# Designing a minibinder against a YceI-like protein

The target is a lipid/polyisoprenoid-binding YceI-like domain-containing protein from Bacteroidota.

Target sequence: MMKYLLSLALVIVVFTHTATAQKVYGTRNGKISFIAPNDEDVKAINNEVTSRLSDNGTLSFSLLIKGFKFGYAEMQDHFNNEYLMSNQFPRADFKGTVTNMKEVVLSKNGSYKAVVKGDLTLHGVTKNITVNGTITVKDGKLSAIAKFPIVMKDFKIDASSVTEKVMAEINCIYQ

Starting binder: DEALERRYRKAQGPVFLTYLRMARRGILDGAEFDARMKAALSPEDYEVVKARLIAEYGGDKDEAFEAYLESRQ

The predicted pose of the binder on its target:
């Protein structure tokens, strides 16, 4: 009886996979804006963008299409109802990676080129895109800026009567 | 015709933009609106817009276009 209790000095070999704590930088107030290259009135800003960037380079963006604000209510209504169909396709999402994240020295202030590759889902269409941007490190804080075209037909957005493409600009300050 | 209605709804964006550019310059002239609409729209979209504005505002083409421009003020 007593000898069985002493054999229970079984070393619990805890196979602790010490999950290396990954640093995830985030915001819910990221900024994405766009403008039609040949029409300064076709422009909008969304300031309610969710973005996450991991120190291993995993990157995501998520937003509501109805979060885009135009200078004219009529343009905003057309954008949502006739072009993006935001009741049917309420979100835009990006999932990808900073392919050169190891070149971003998170412990050192500076501006680093970033090559981002991943899947953009917009208007119910998913396309793999590659975008060049800049990651800035300042006193332990990260920010990201990128500028890139979005071609409306690539996402089956029938906006040829207004523009064939827009220039998108991302500006996120991470916490 | 559902296709014509959809075509008209999509064309309302460039119609509004044409109005905005004219309004900035203080121009409310139907003939000028006509010229700018012809430059901004496909022939098919232009004909749909013209027919709808005439039906809504009445008169000849230029009168209907001027009435549209004034309605946006």
């Amino acid at each position: 009886m007593m000898k069985y209790l002493l054999s229970l000095a079984l070393v619990i070999v805890v196979f602790t996979h010490t999950a290396t704590a990954q640093k995830v930088y985030g915001t819910r107030n990221g900024k994405i804006s766009f403008i039609a290259p040949n029409d300064e009135d076709v422009k909008a800003i969304n300031n309610e963008v969710t973005s996450r960037l991991s120190d291993n380079g995993t990157l995501s963006f998520s937003l509501l299409i109805k979060g885009f604000k135009f200078g004219y209510a009529e343009m905003q209504d057309h954008f949502n109802n006739e072009y993006l169909m935001s009741n049917q396709f309420p979100r835009a999402d990006f999932k990808g990676t900073v392919t050169n994240m190891k070149e971003v020295v998170l412990s050192k202030n500076g501006s680093y080129k970033a090559v981002v590759k991943g899947d953009l889902t917009l208007h119910g269409v998913t396309k793999n895109i590659t975008v060049n941007g800049t990651i800035t490190v300042k006193d332990g804080k990260l920010s990201a800026i990128a500028k890139f075209p979005i071609v409306m037909k690539d996402f089956k957005i029938d906006a040829s009567s207004v523009t064939e493409k827009v220039m998108a600009e991302i500006n996120c300050i991470y916490q | 015709d559902e296709a014509l209605e959809r075509r008209y709804r999509k064309a309302q964006g460039p119609v509004f933009l044409t109005y905005l550019r004219m309004a900035r310059r203080g121009i409310l002239d139907g003939a000028e609106f006509d010229a700018r609409m012809k430059a901004a729209l496909s022939p098919e979209d232009y004909e749909v817009v013209k027919a709808r504005l005439i039906a809504e505002y009445g008169g000849d083409k230029d009168e209907a276009f001027e009435a549209y421009l004034e309605s946006r003020q």

All structures and effects on binding are computed rather than measured, and may be mistaken.

## Variant 1

Binder leucine 20, which rests against target Tyr72 from helix 1, changes to phenylalanine. The variant is predicted to bind more weakly than the starting design, which is retained. No reliable pose emerges, so a poor fit of the larger ring is only a possibility.

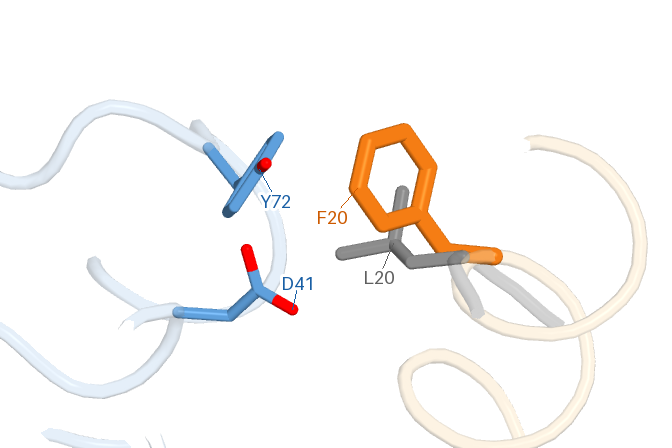
Leucine 20 to phenylalanine, with the old side chain gray, the new one orange, and target Asp41 and Tyr72 blue. Throughout, dashed lines are the polar contacts of just the one model drawn; some don't hold up in repeat predictions, and the text doesn't count them.

## Variant 2

The mutations are glutamine 12 to glutamate, glycine 13 to valine and alanine 31 to glutamate. In helix 1, Gln12 lies against target His78, while Gly13 only grazes target Met75, His78 and Tyr83. Ala31, in helix 2, has no lasting target contact.

This variant outperforms the start in silico and becomes the best design so far. Val13 nestles against target Met75, His78, Tyr83 and Val162, Glu12 adds a hydrogen bond to that histidine, and Glu31 stays out of contact. Binder Arg9 gains a backbone hydrogen bond to target His78, and binder Arg24 a salt bridge with target Glu40. Filling the largely hydrophobic space left by glycine plausibly helps, though no mutation is tested alone.

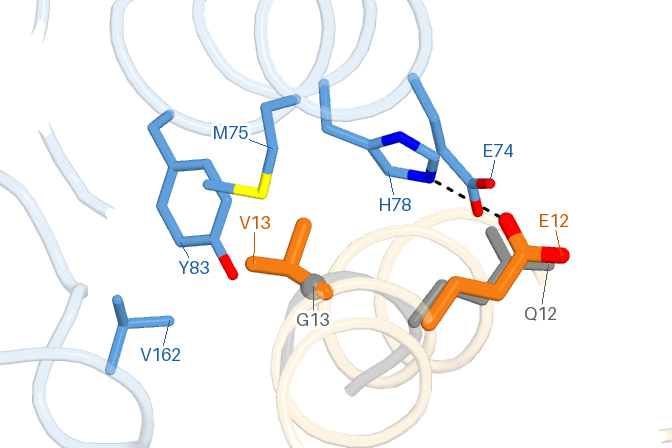
Glycine 13 to valine and glutamine 12 to glutamate, near target Met75, His78 and Tyr83.

## Variant 3

Valine 13 to leucine alters the side chain facing target Met75, His78, Tyr83 and Val162, while isoleucine 54 to valine affects a helix 3 residue off the interface. The pair is predicted to diminish binding greatly and is dropped. The binder cannot be placed with confidence, so contacts do not reveal the cause.

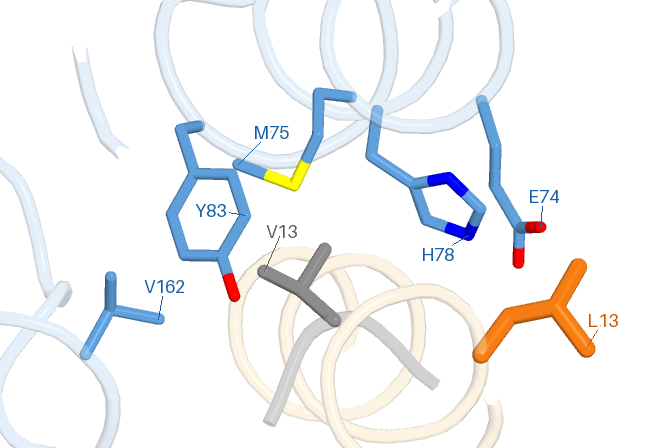
Valine 13 to leucine, laid onto the earlier pose beside target Met75, His78 and Tyr83.

## Variant 4

Helix 1 receives arginine 9 to histidine, proline 14 to tryptophan and arginine 24 to lysine. Arg9 forms a salt bridge with target Glu82, Pro14 skims target Tyr83, Ser161 and Val162, and Arg24 pairs with target Glu40 and Asp41.

By the score, the result is far inferior to variant 2, and its pose is uncertain. The shorter, mostly neutral histidine may forfeit a salt bridge, but either other mutation could also be responsible.

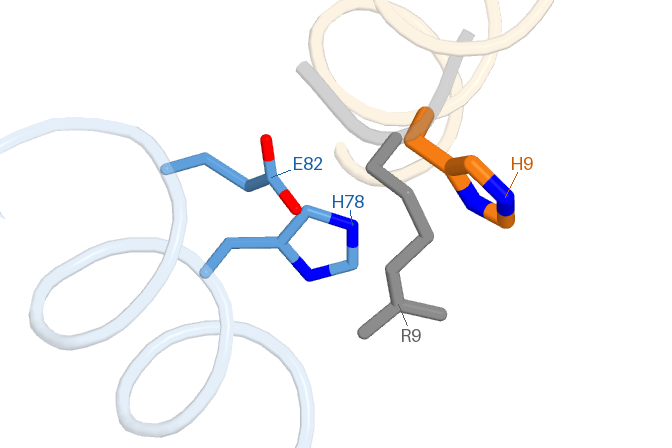
Arginine 9 to histidine, with target His78 and Glu82.

## Variant 5

This variant combines arginine 9 to phenylalanine, lysine 10 to alanine and leucine 17 to valine. Arg9 and Lys10 form salt bridges with target Glu82 and Asp158 respectively, and Leu17 touches target Val42 and Met75.

It is expected to be a much weaker binder, so variant 2 stays. No dependable pose is found. Removing two positive charges opposite acidic residues and shortening a hydrophobic side chain could each contribute.

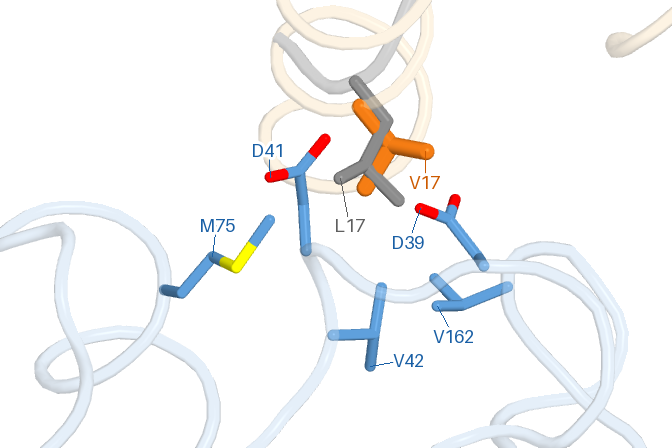
Leucine 17 to valine, with target Val42, Met75 and Val162.

## Variant 6

Arginine 9 to threonine replaces the partner of target His78 and Glu82, and leucine 17 to lysine replaces that of target Val42 and Met75. The variant underperforms heavily in silico and is discarded. Its placement is unresolved, but a lost salt bridge and a charge pressed against nonpolar residues are both plausible costs.

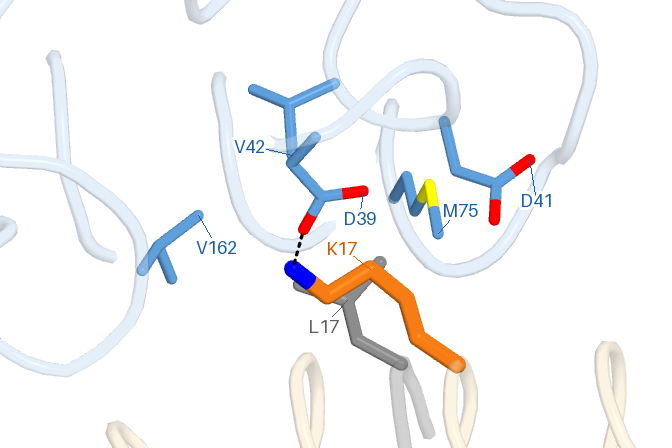
Leucine 17 to lysine, with target Asp39, Asp41, Val42 and Met75.

## Variant 7

Leucine 17 to histidine accompanies alanine 40 to glycine. Leu17 sits against target Val42 and Met75, and Ala40, in helix 2, brushes target Ser161.

Binding is predicted to be far weaker than for variant 2, which is kept. There is no trustworthy pose to inspect. Histidine may be too polar for this patch, or glycine may loosen helix 2.

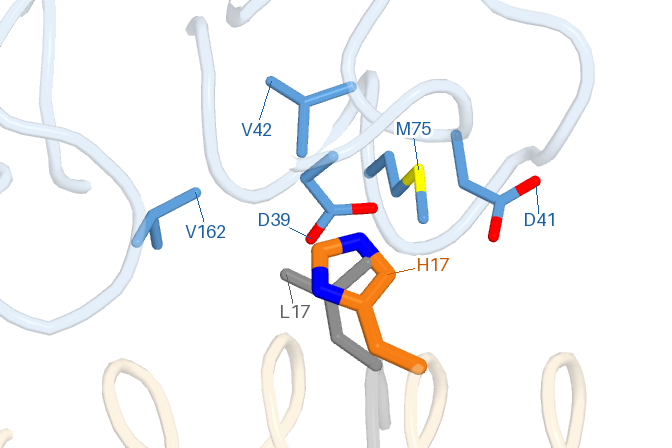
Leucine 17 to histidine, with target Val42, Met75 and Val162.

## Variant 8

The mutations are arginine 9 to glutamate, phenylalanine 16 to proline and arginine 72 to tyrosine. Arg9 pairs with target Glu82, Phe16 covers target Tyr72, Glu74 and Met75, and binder Arg72 reaches from helix 4 to form a salt bridge with target Glu74.

Together they are predicted to diminish binding sharply and are not kept. No clear pose results, and all three are suspect: glutamate could repel target Glu82, proline could distort helix 1, and tyrosine lacks arginine's charge.

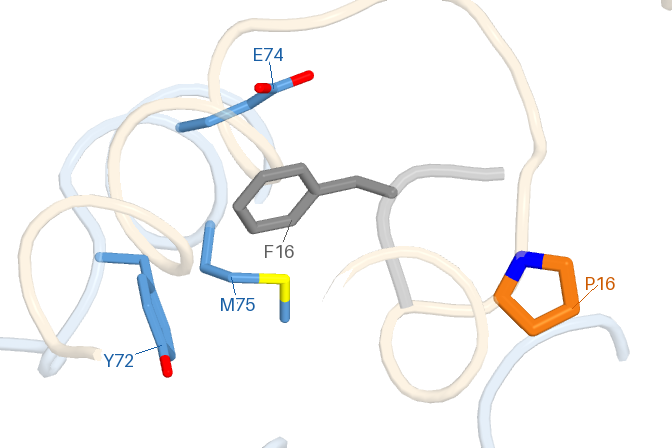
Phenylalanine 16 to proline, laid onto the earlier pose beside target Tyr72, Glu74 and Met75.

## Variant 9

Glutamate 12 to glutamine is paired with valine 13 to leucine. Glu12 hydrogen-bonds to target His78, and Val13 contacts target Met75, His78, Tyr83 and Val162.

The variant is predicted to bind more tightly than variant 2 and becomes the best design so far. Gln12 still touches target His78, without the hydrogen bond. Leu13 keeps valine's partners, and binder Leu17 now reaches target Val162. Leucine may fill the hydrophobic patch more fully, but it also appears in variant 3, so any benefit seems to depend on the accompanying residues.

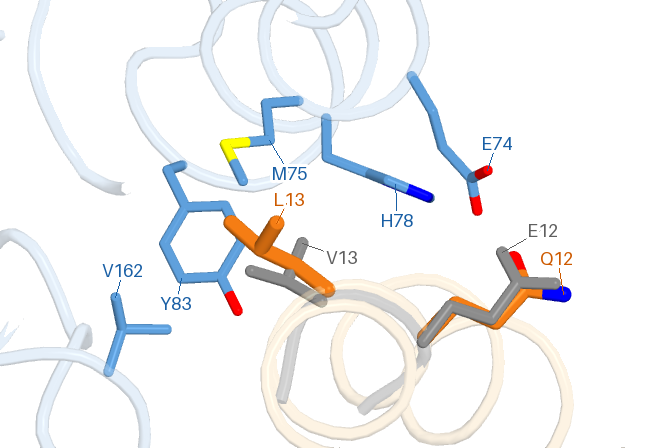
Valine 13 to leucine and glutamate 12 to glutamine, near target Met75, His78 and Tyr83.

## Variant 10

Leucine 13 to proline, proline 14 to leucine and glutamate 66 to lysine come together. Leu13 occupies the patch around target Met75 and Tyr83, Pro14 meets target Ser161 and Val162, and Glu66, in helix 4, has no steady target partner.

This variant is far inferior by the score, leaving variant 9 in place. Although the pose is unresolved, proline at position 13 could both remove packing and disturb the helix. The other mutations may contribute too.

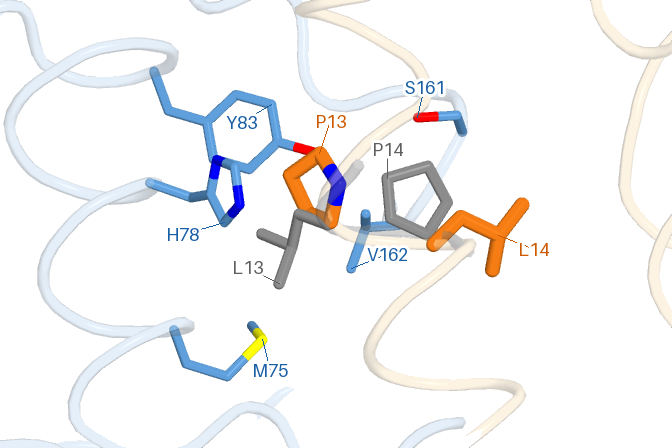
Leucine 13 to proline and proline 14 to leucine, near target Met75, Tyr83 and Ser161.

## Variant 11

Isoleucine 54 to valine is tested alone, at a helix 3 site without stable target contacts. Predicted binding is about unchanged, and variant 9 stays. Val54 likewise remains off the interface. This tolerance suggests that variant 3 suffers from its particular combination of residues, which the contacts do not explain.

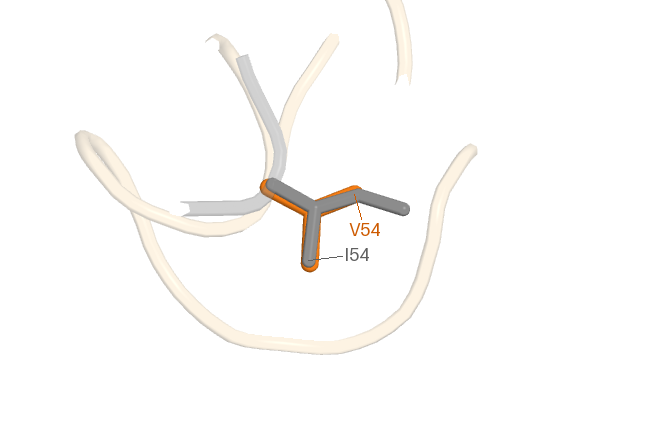
Isoleucine 54 to valine, with no target residue close enough to draw.

## Variant 12

Aspartate 45 to glycine changes a helix 3 residue that only grazes target Ser161. The variant is expected to be a much weaker binder and is dropped. It has no reliable pose, and so faint a contact hardly explains the loss. Glycine's flexibility may destabilize the binder's own fold.

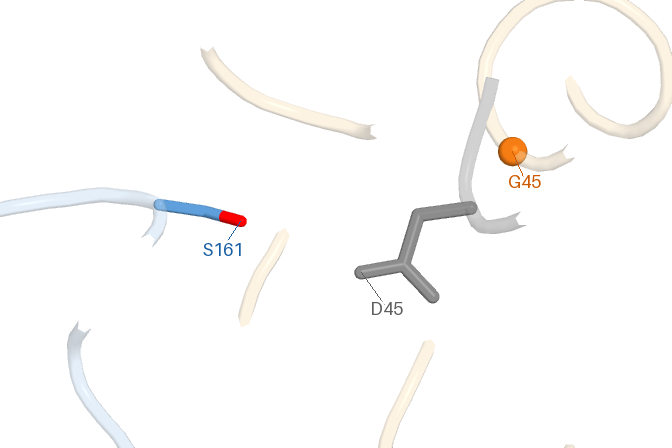
Aspartate 45 to glycine, laid onto the earlier pose beside target Ser161.

## Variant 13

The mutation is lysine 10 to arginine. Lys10 lies against target Glu82, Tyr83 and Asp158, forming both a salt bridge with that aspartate and a hydrogen bond to its backbone.

The result underperforms variant 9 in silico and is not kept. Arg10 preserves the salt bridge and a backbone hydrogen bond to target Tyr83. However, it loses the packing against target Glu82 and Tyr83 and the bond to the aspartate's backbone, while binder Leu17 loses target Val162. Charge alone appears insufficient, and lysine's slimmer tip probably fits better.

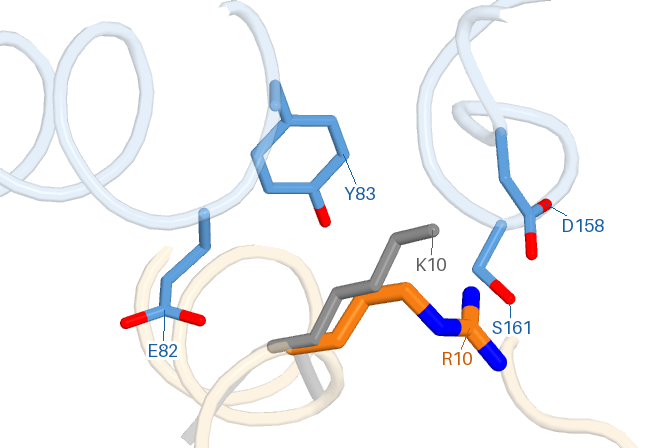
Lysine 10 to arginine, with target Glu82, Tyr83 and Asp158.

## Variant 14

This variant carries lysine 10 to asparagine, leucine 13 to methionine and phenylalanine 16 to lysine. Lys10 pairs with target Asp158, Leu13 sits among target Met75, His78, Tyr83 and Val162, and Phe16 covers target Tyr72, Glu74 and Met75.

It is predicted to bind far more weakly, so variant 9 remains the best design so far. No convincing pose is found. Losing a salt bridge and an aromatic contact together is a plausible cause, though the effects cannot be separated.

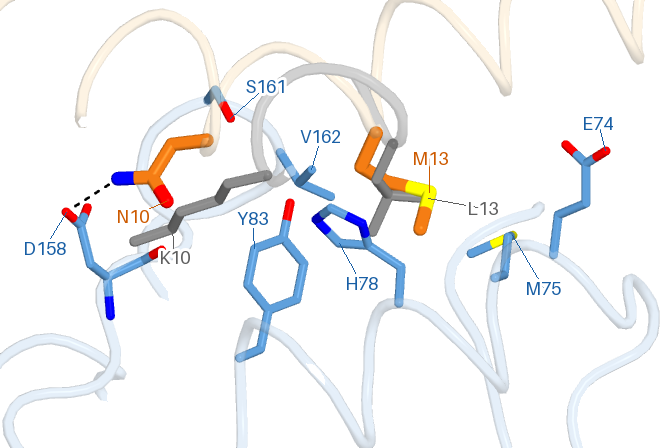
Leucine 13 to methionine and lysine 10 to asparagine, near target Met75, Tyr83 and Asp158.

## Variant 15

Arginine 6 to leucine alters an early helix 1 residue with no persistent target contact. The mutation is predicted to boost binding, making this the best design so far. Leu6 just brushes target Glu82, and binder Arg24 gains packing against target Glu40. These small changes do not clearly explain the gain, although leucine might subtly adjust how the helix sits.

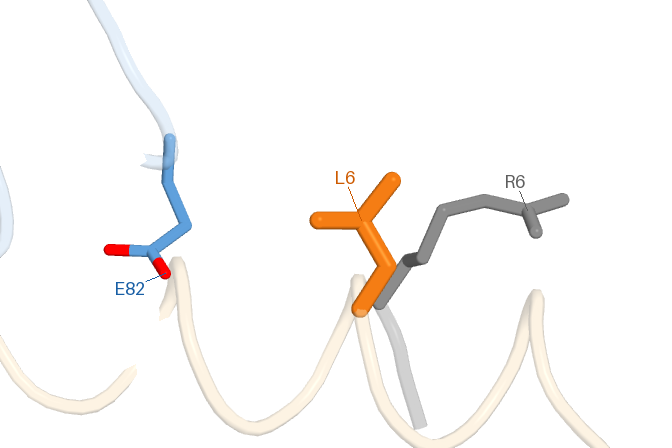
Arginine 6 to leucine, with target Glu82.

## Variant 16

Valine 49 to threonine changes a helix 3 residue outside the interface. The variant performs about the same in silico as variant 15, which is retained. Thr49 makes no steady target contact either. Binder Leu6 settles against target Glu82 while binder Arg24 loses its packing and salt bridge with target Glu40, shifts that may offset each other.

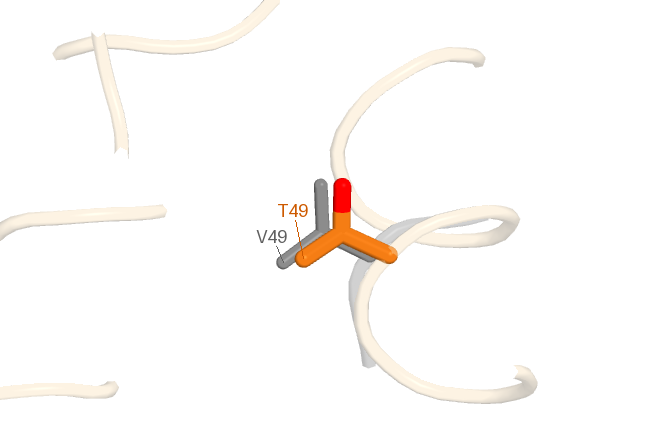
Valine 49 to threonine, with no target residue close enough to draw.

## The final design

Variant 15 is the best overall and is predicted to bind far more tightly than the start, with a confidently modelled interface. Its net mutations are arginine 6 to leucine, glycine 13 to leucine and alanine 31 to glutamate.

Final sequence: DEALELRYRKAQLPVFLTYLRMARRGILDGEEFDARMKAALSPEDYEVVKARLIAEYGGDKDEAFEAYLESRQ

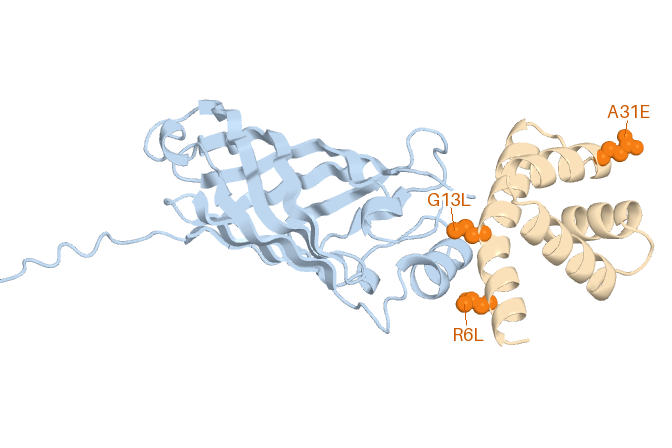
The whole final complex, with the target pale blue, the binder pale orange and side chains that differ from the start as orange spheres.

## What this target wants from a binder

The predictions favor an interface carried by helix 1, with a hydrophobic center. Binder Leu13, Phe16 and Leu17 surround target Met75, while binder Leu20 meets target Asp41 and Tyr72 and is preferred over phenylalanine. Leucine at position 13 is favored alongside Gln12, which touches target His78. Leucine is also preferred over arginine at peripheral position 6.

Around that center, the predictions favor positive side chains facing the target's acidic residues. Binder Arg9 pairs with target Glu82, Lys10 with target Asp158, Arg21 with target Asp39, Arg24 with target Glu40 and Asp41, and Arg72 with target Glu74. Binder Pro14 and the backbone of Ala40 add contacts with target Ser161.

Single mutations argue against arginine at binder position 10 and glycine at 45. Replacing Arg9 or Leu17, or putting proline at 13 or 16, also looks unfavorable in the predictions, although that evidence comes only from combined mutations.